Researcher: The target is the bacterial periplasmic nitrate reductase chaperone NapD: MIVSGVVIETLPGSADVVAARLRAVAQIAVEGSDGDCRLAAIWEGESGEALERFAEDLLAGDEQILGVFPVYVGEDEE

The starting antibody Fv, numbered sequentially along each chain (H: heavy, L: light, target residues unprefixed), is: VH: QVQLVESGPALVKPTQTLTLTCSFSGFSLSTSGYGVSWIRQPPGKALEWLALINWRDIKLYSSSLKTRLTISKDTSKSQVVLTMTNMDPVDTATYYCARATIDLFSEESSLDLWGRGTLVTVSS VL: QPVLTQPPSASGTPGQRVTISCSGSSSNIGKFYVSWYQQVPGTAPKLLIYGNNKRPSGVPDRFSGSKSATSASLAISGLQSEDEADYYCAAADFSGFEYEVFGGGTKLTVL

A model of the two together, with the target as the first chain:
């Protein structure tokens, strides 16, 4: 299992609305919001390619999301 | 004010299990954004990251060593413990614990304070 | 072999500017912020630069960092004899799933 801490950048004023929508997304857990344009979140998946696809799908499906930026990555327990 | 101190030094025999304790003060692993990481440095060689545990009990391991490593914390004692199984002479190194500071909002992650290190020697 | 490549040594005279390079790939420096660590012989590493170009409190402003594409650079202006140390770059790596990978280190000599 791969774990990545990410920042999700949103349109100004959209962070909390986007956070609410992301609660339905199983691979990501929102950890906090700046109340404006940034979310802190934890992503889990199988590979770095899976995170890239996840980010692409997220951007394609939500016009208020501007980007998904990894801050760290690592391998969890087997 | 903030300090981390590794247990040891240690002398272990090949195949034995190493247990290292990092005792820290001046911060808490219940505080968002903090973690403790282990790094080693064989004599005369480069730094090698081993493991990290953070305030949410997320545990991350070096991919090449993950089957030999276990990291845990006791937040009430301000301690982090690293266990490494099946020690070999190539594992002889200075082992450091360091505070990891992770701020996802600013996209920043670093090892901002390090312990003084502890020598672990593996020989028969 | 380290994932991040640094020259094994660098040198300069007092007052000069020296740069130390760190070469990586799209899976590490291309994706993640870079940190730099200074290690005076016989001591523990010390954080020198984080977030590509930020200095922690107590680090002189003659130390600066930069990043371009998949490479990073540490610059030391106004070189002083106390800057003689080993310098390591570091970043996360997606291809190896490593929270931190270090460069091989650069021994800086002040002539």

Modeller: All structures and effects here come from computational predictions assessed at the binding interface, not from measurements.

Researcher: I need a binder at least as good as the starting design. Does L:F97P, in CDR-L3, clear that bar?

Modeller: Yes, and it is predicted to surpass it by far. The phenylalanine touches I2 and S47. Proline keeps I2 and trades S47 for V73, G74 and E75, so its compact ring probably settles the loop against that strand. This becomes the current lead.

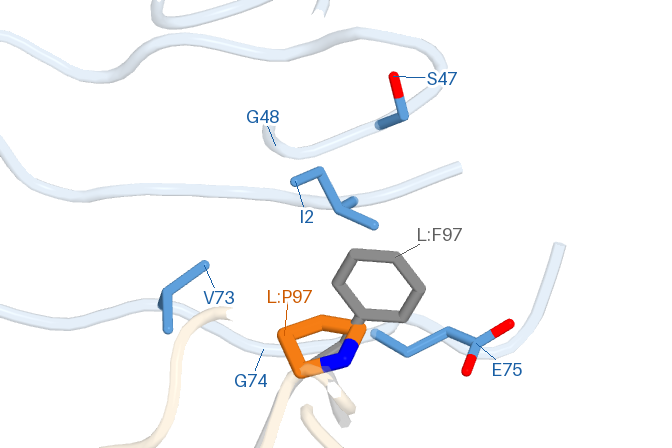
L:F97P near I2, S47 and V73 to E75, with the old side chain gray, the new one orange and target residues blue. Here and below, any dashes link polar atoms that lie close in one sampled model; only those that persist from model to model count as bonds in the text.

Researcher: Does adding H:F105L, in CDR-H3, make it bind less well?

Modeller: No, it is predicted to bind better. Leucine gives up contact with G32, S33 and D34 but keeps R38, L39, A40 and the backbone hydrogen bond to R38. The smaller hydrophobic side chain may fit this strand more comfortably. The current lead now carries both swaps.

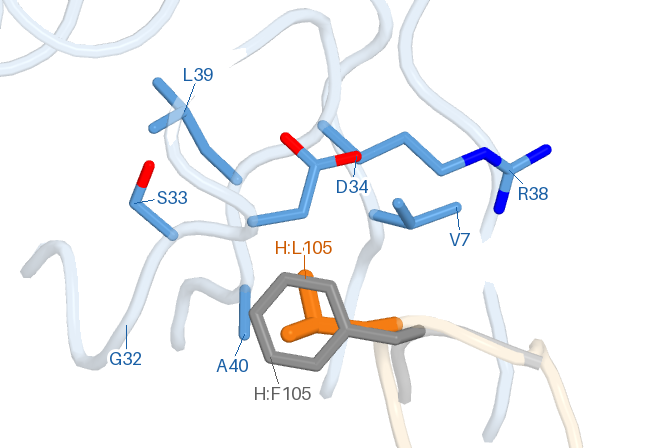
H:F105L beside G32 to D34 and R38 to A40.

Researcher: Briefly: its neighbour H:L104F and binding?

Modeller: It greatly impairs predicted binding. Both residues lie against G5, A40, V71 and Y72, but with phenylalanine there, H:L105 loses L39 and A40. I infer that the ring crowds its neighbour off the target.

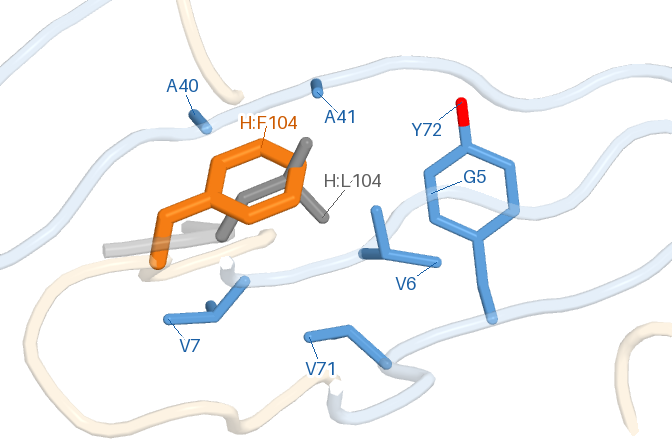
H:L104F among G5, A40, V71 and Y72.

Researcher: My colleague thinks H:Y61R, in CDR-H2, binds more poorly than the current lead. Is that true?

Modeller: No, predicted binding is comparable. Tyrosine touches E77 and makes a backbone hydrogen bond with E75. Arginine loses that bond but forms a salt bridge with E77, while H:K59 gains a backbone bond to E77 and H:I58 loses I42. These changes seem to cancel, so tyrosine stays.

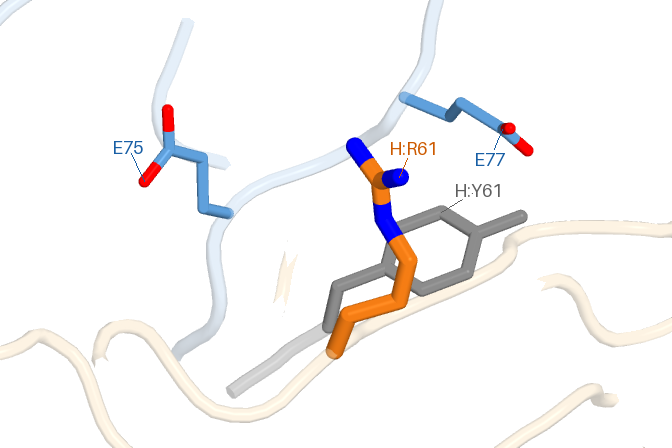
H:Y61R with E75 and E77.

Researcher: Would you expect L:Y99S, in CDR-L3, to loosen the hold?

Modeller: Yes, the modelled hold loosens. Tyrosine rests against Y72 and pairs its backbone with that of V73. Serine still hydrogen-bonds to the V73 backbone but no longer reaches Y72, and H:I58 loses I42. A new bond from H:S63 to E75 apparently cannot replace that packing.

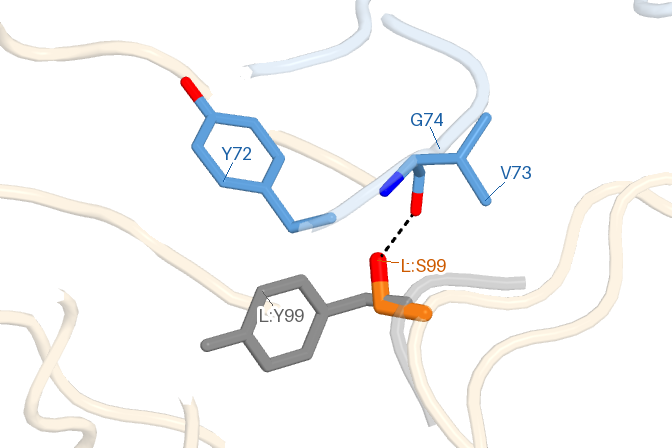
L:Y99S beside Y72, V73 and G74.

Researcher: Does H:L60R, in CDR-H2, at least match the current lead?

Modeller: No, it is predicted to fall far short. Leucine sits against Y72 and G74, whereas the arginine variant cannot be placed reliably on the target. A long, charged side chain may be hard to accommodate there, though without a dependable structure that is conjecture.

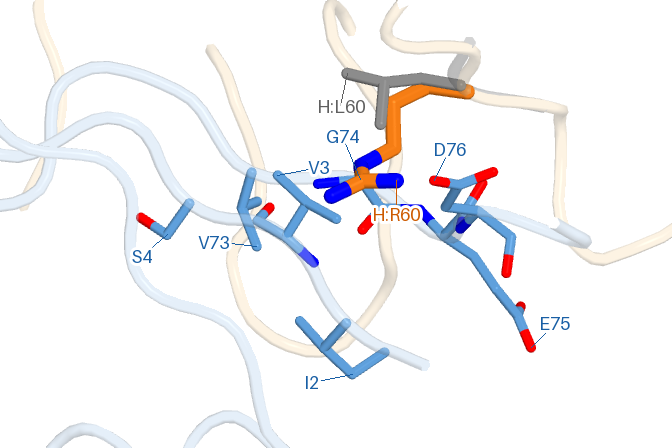
H:L60R laid onto the earlier design's pose, near V3 and V73 to D76.

Researcher: Does L:F32Y, in CDR-L1, bind less well than the current lead?

Modeller: Yes, much less well in the prediction. Either ring covers P70 through Y72 and V73, but with tyrosine, L:F94 loses L51, P70 and V73. The added hydroxyl may disturb that neighbouring hydrophobic packing, despite new contacts from L:K31 to P70 and H:S63 to E75.

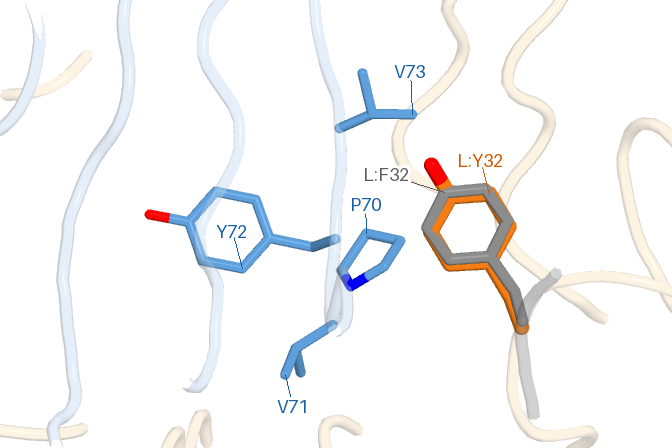
L:F32Y against P70, V71, Y72 and V73.

Researcher: Briefly: L:D93P, in CDR-L3, and binding?

Modeller: It severely impairs computed binding. The aspartate only grazes V73, yet proline leaves the complex with no trustworthy arrangement. So slight a contact cannot explain this. Proline restricts the backbone and removes its amide hydrogen, which might distort the loop carrying L:F94 and L:Y99.

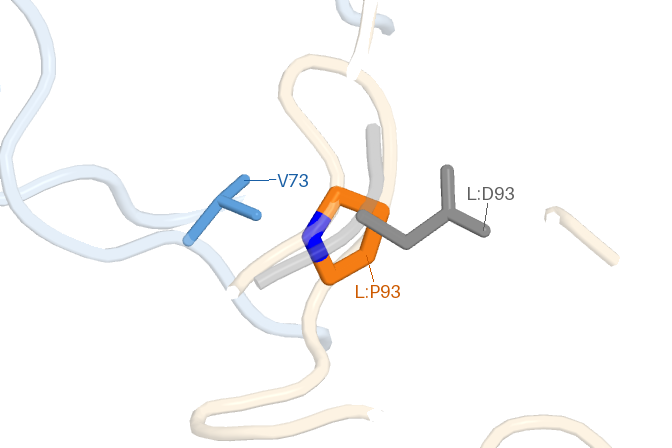
L:D93P laid onto the earlier design's pose, near V73.

Researcher: My colleague expects L:Y99L to bind more poorly than the current lead. Your opinion?

Modeller: The predictions side with your colleague, by a wide margin. Leucine retains tyrosine's contact with Y72 and its backbone bond with V73, and H:S63 gains a bond to E75. The contacts do not explain the drop, though the serine and leucine results together suggest the aromatic ring matters.

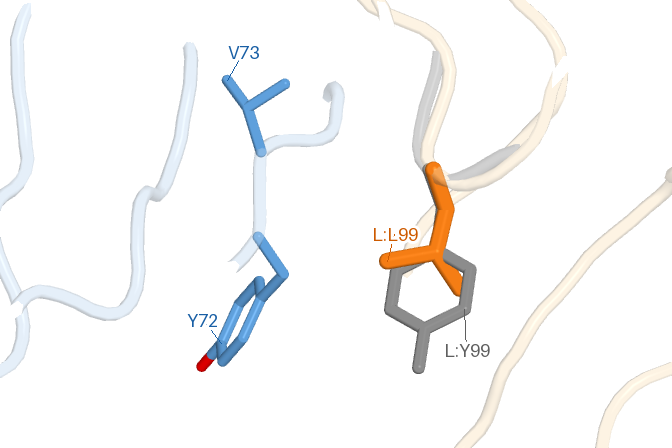
L:Y99L beside Y72 and V73.

Researcher: Would H:L60P/L:Y99Q loosen the hold?

Modeller: Yes, it is expected to loosen sharply. Both original residues touch Y72, with H:L60 also meeting G74 and L:Y99 bonding to V73. The variant has no reliable placement, so I cannot describe new contacts or say which swap is responsible.

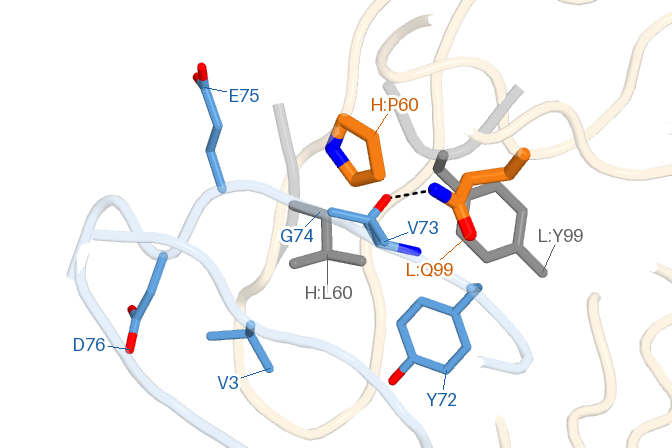
H:L60P/L:Y99Q near V3 and Y72 to D76.

Researcher: I need to keep the current lead's performance. Does L:F94G, in CDR-L3, clear that bar?

Modeller: No, it falls short in the prediction. Phenylalanine spans G48 and L51 on the target's helix and P70 and V73 on its strand. Glycine merely brushes V73, presumably leaving that nonpolar patch uncovered.

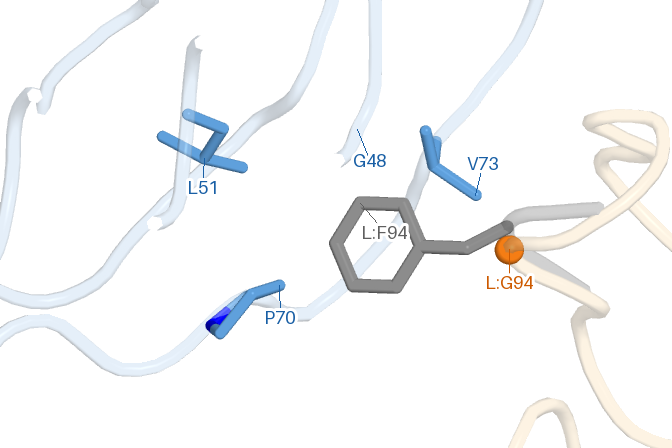
L:F94G with G48, L51, P70 and V73.

Researcher: Does H:L60F/H:L105V bind less well than the current lead?

Modeller: Yes, far less well, as modelled. H:F60 adds V73 to the leucine's contacts with Y72 and G74, but nearby H:Y61 loses its backbone bond with E75, H:K66 its packing against E75, and H:I58 its contact with I42. H:V105 keeps the backbone bond to R38 but no longer lies against R38, L39 and A40. Crowding at one site or short reach at the other could be responsible.

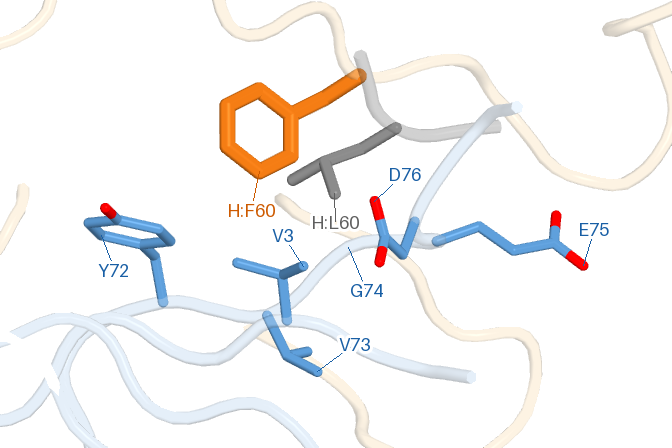
H:L60F near V3 and Y72 to D76.

Researcher: Briefly: H:S106E/H:E107Y, in CDR-H3, and binding?

Modeller: The pair improves predicted binding. Before, H:S106 has no lasting target contact, while H:E107 touches V7 and V71 and forms a salt bridge with R38. Afterwards, H:E106 supplies that bridge, and H:Y107 lies against V7, R38 and V71 and hydrogen-bonds to E9. Moving the charge seems to free a position for a ring suited to those valines, though neither swap can be credited alone. Both join the current lead.

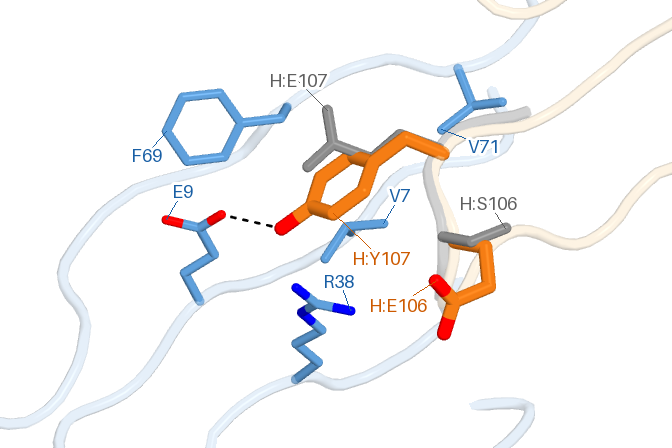
H:S106E/H:E107Y with V7, E9, R38 and V71.

Researcher: Is my colleague right that H:L60N binds more poorly than this updated lead?

Modeller: No, computed binding is comparable. Leucine here touches V3, Y72 and G74. Asparagine keeps only G74 but hydrogen-bonds to E75, whose backbone bond passes from H:Y61 to H:K59. A polar side chain of similar size can apparently compensate, so size may matter more than hydrophobicity. Leucine stays.

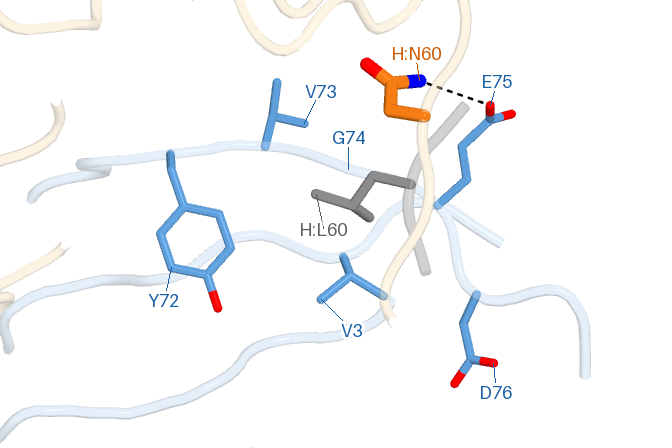
H:L60N near V3, Y72, G74 and E75.

Researcher: Would you expect L:P97M to loosen the hold?

Modeller: No, the predicted hold is about unchanged. Methionine keeps I2 and V73 but loses G74 and E75, and L:K31 loses its salt bridge with E52. Proline is retained but seems not to be essential. What both share, and the original phenylalanine lacks, is contact with V73, which may be the useful feature.

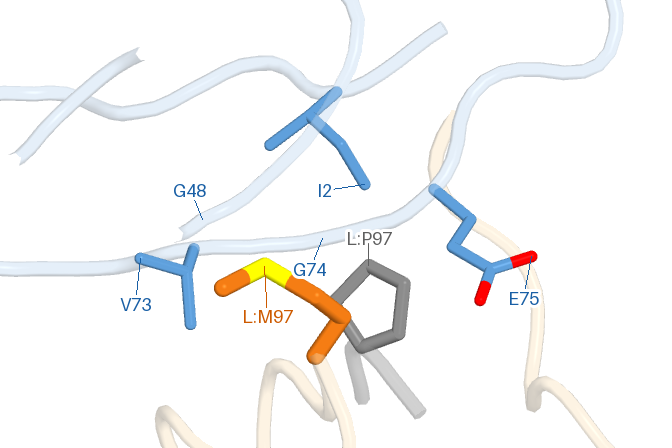
L:P97M near I2, V73, G74 and E75.

Researcher: Is H:L105Y at least as good as the current lead?

Modeller: No, it is predicted to fall short. Leucine here touches S33, R38, L39 and A40. Tyrosine keeps the backbone bond to R38, reaches D34 and hydrogen-bonds to the backbones of G32 and S33. However, it loses L39, and H:E106 loses its salt bridge with R38. As with phenylalanine, an aromatic ring seems too bulky here.

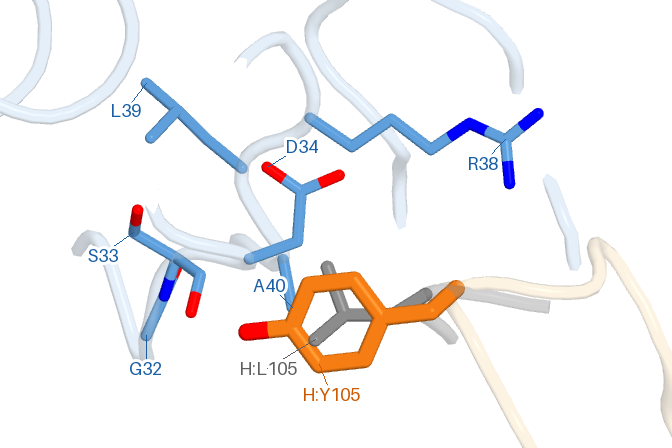
H:L105Y beside G32 to D34 and R38 to A40.

Researcher: Does H:Y107H bind less well than the current lead?

Modeller: No, about as well in the model. Histidine keeps V71 and gives up V7, R38 and the bond to E9, instead hydrogen-bonding to the P70 backbone. Either ring seems adequate when it meets V71 and finds a polar partner. Tyrosine stays.

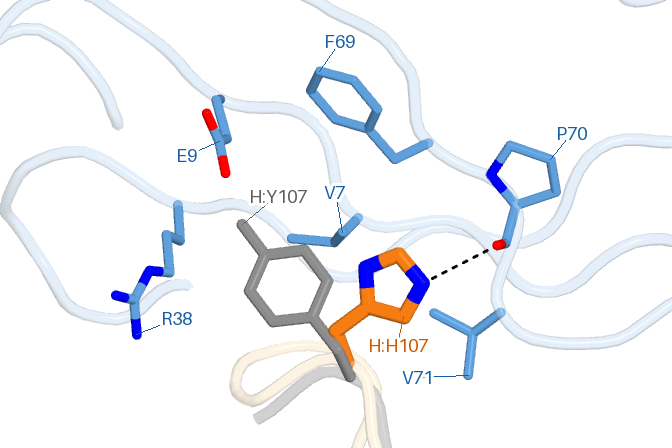
H:Y107H with V7, E9, R38, P70 and V71.

Researcher: Briefly: L:F94Y and binding?

Modeller: No appreciable effect is predicted. Tyrosine keeps G48 but exchanges L51, P70 and V73 for contact and a hydrogen bond with E52, while L:K31 loses its salt bridge to E52. Given the glycine result, a substantial side chain seems useful, with either ring serving. Phenylalanine stays.

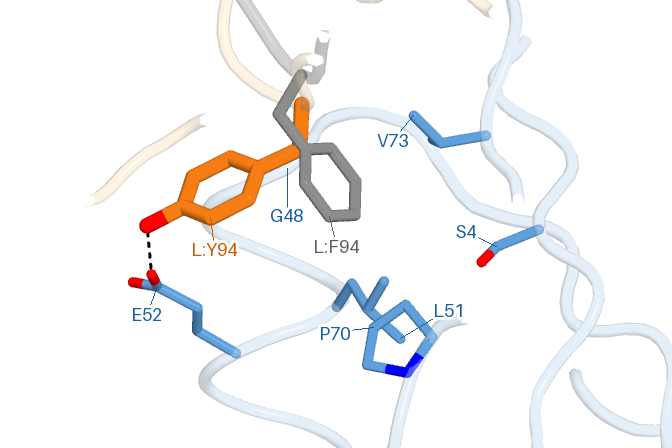
L:F94Y among G48, L51, E52, P70 and V73.

Researcher: Which design is best overall?

Modeller: The one carrying H:F105L/H:S106E/H:E107Y/L:F97P, with a confidently modelled interface and far better predicted binding than the start: VH: QVQLVESGPALVKPTQTLTLTCSFSGFSLSTSGYGVSWIRQPPGKALEWLALINWRDIKLYSSSLKTRLTISKDTSKSQVVLTMTNMDPVDTATYYCARATIDLLEYESSLDLWGRGTLVTVSS VL: QPVLTQPPSASGTPGQRVTISCSGSSSNIGKFYVSWYQQVPGTAPKLLIYGNNKRPSGVPDRFSGSKSATSASLAISGLQSEDEADYYCAAADFSGPEYEVFGGGTKLTVL

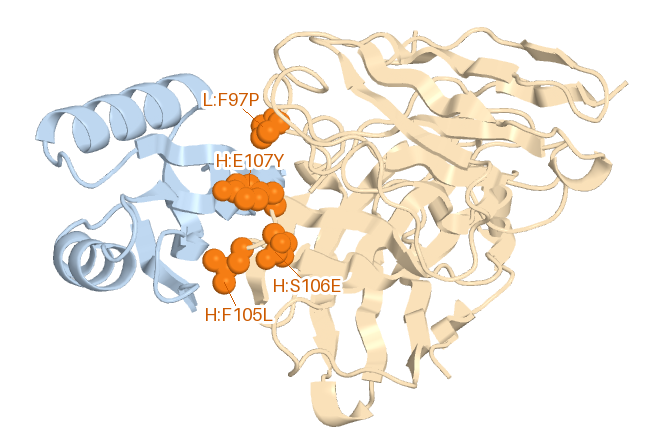
The whole final complex, with the target pale blue, the binder pale orange and side chains that differ from the start as orange spheres.

Researcher: What does this target want from a binder?

Modeller: The predictions favor close coverage of the strand from P70 to E75. That means phenylalanine at L:32, tyrosine at L:99 with its backbone bond to V73, an aromatic ring at L:94, proline or methionine at L:97, and a medium-sized leucine or asparagine at H:60.

In CDR-H3 they favor leucines at H:104 and H:105 over A40 and its neighbours, and glutamate at H:106 facing R38 together with tyrosine or histidine at H:107. Salt bridges from H:R56 to E31, H:K66 to E75 and L:K31 to E52 complete the modelled interface, although none of those residues is swapped in these trials.

They disfavor aromatic bulk at H:104 or H:105, arginine at H:60, a hydroxyl on the L:32 ring, proline at L:93, glycine at L:94, and serine or leucine at L:99. An extra hydrogen bond tends to bring no predicted gain when it costs a neighbour its contacts.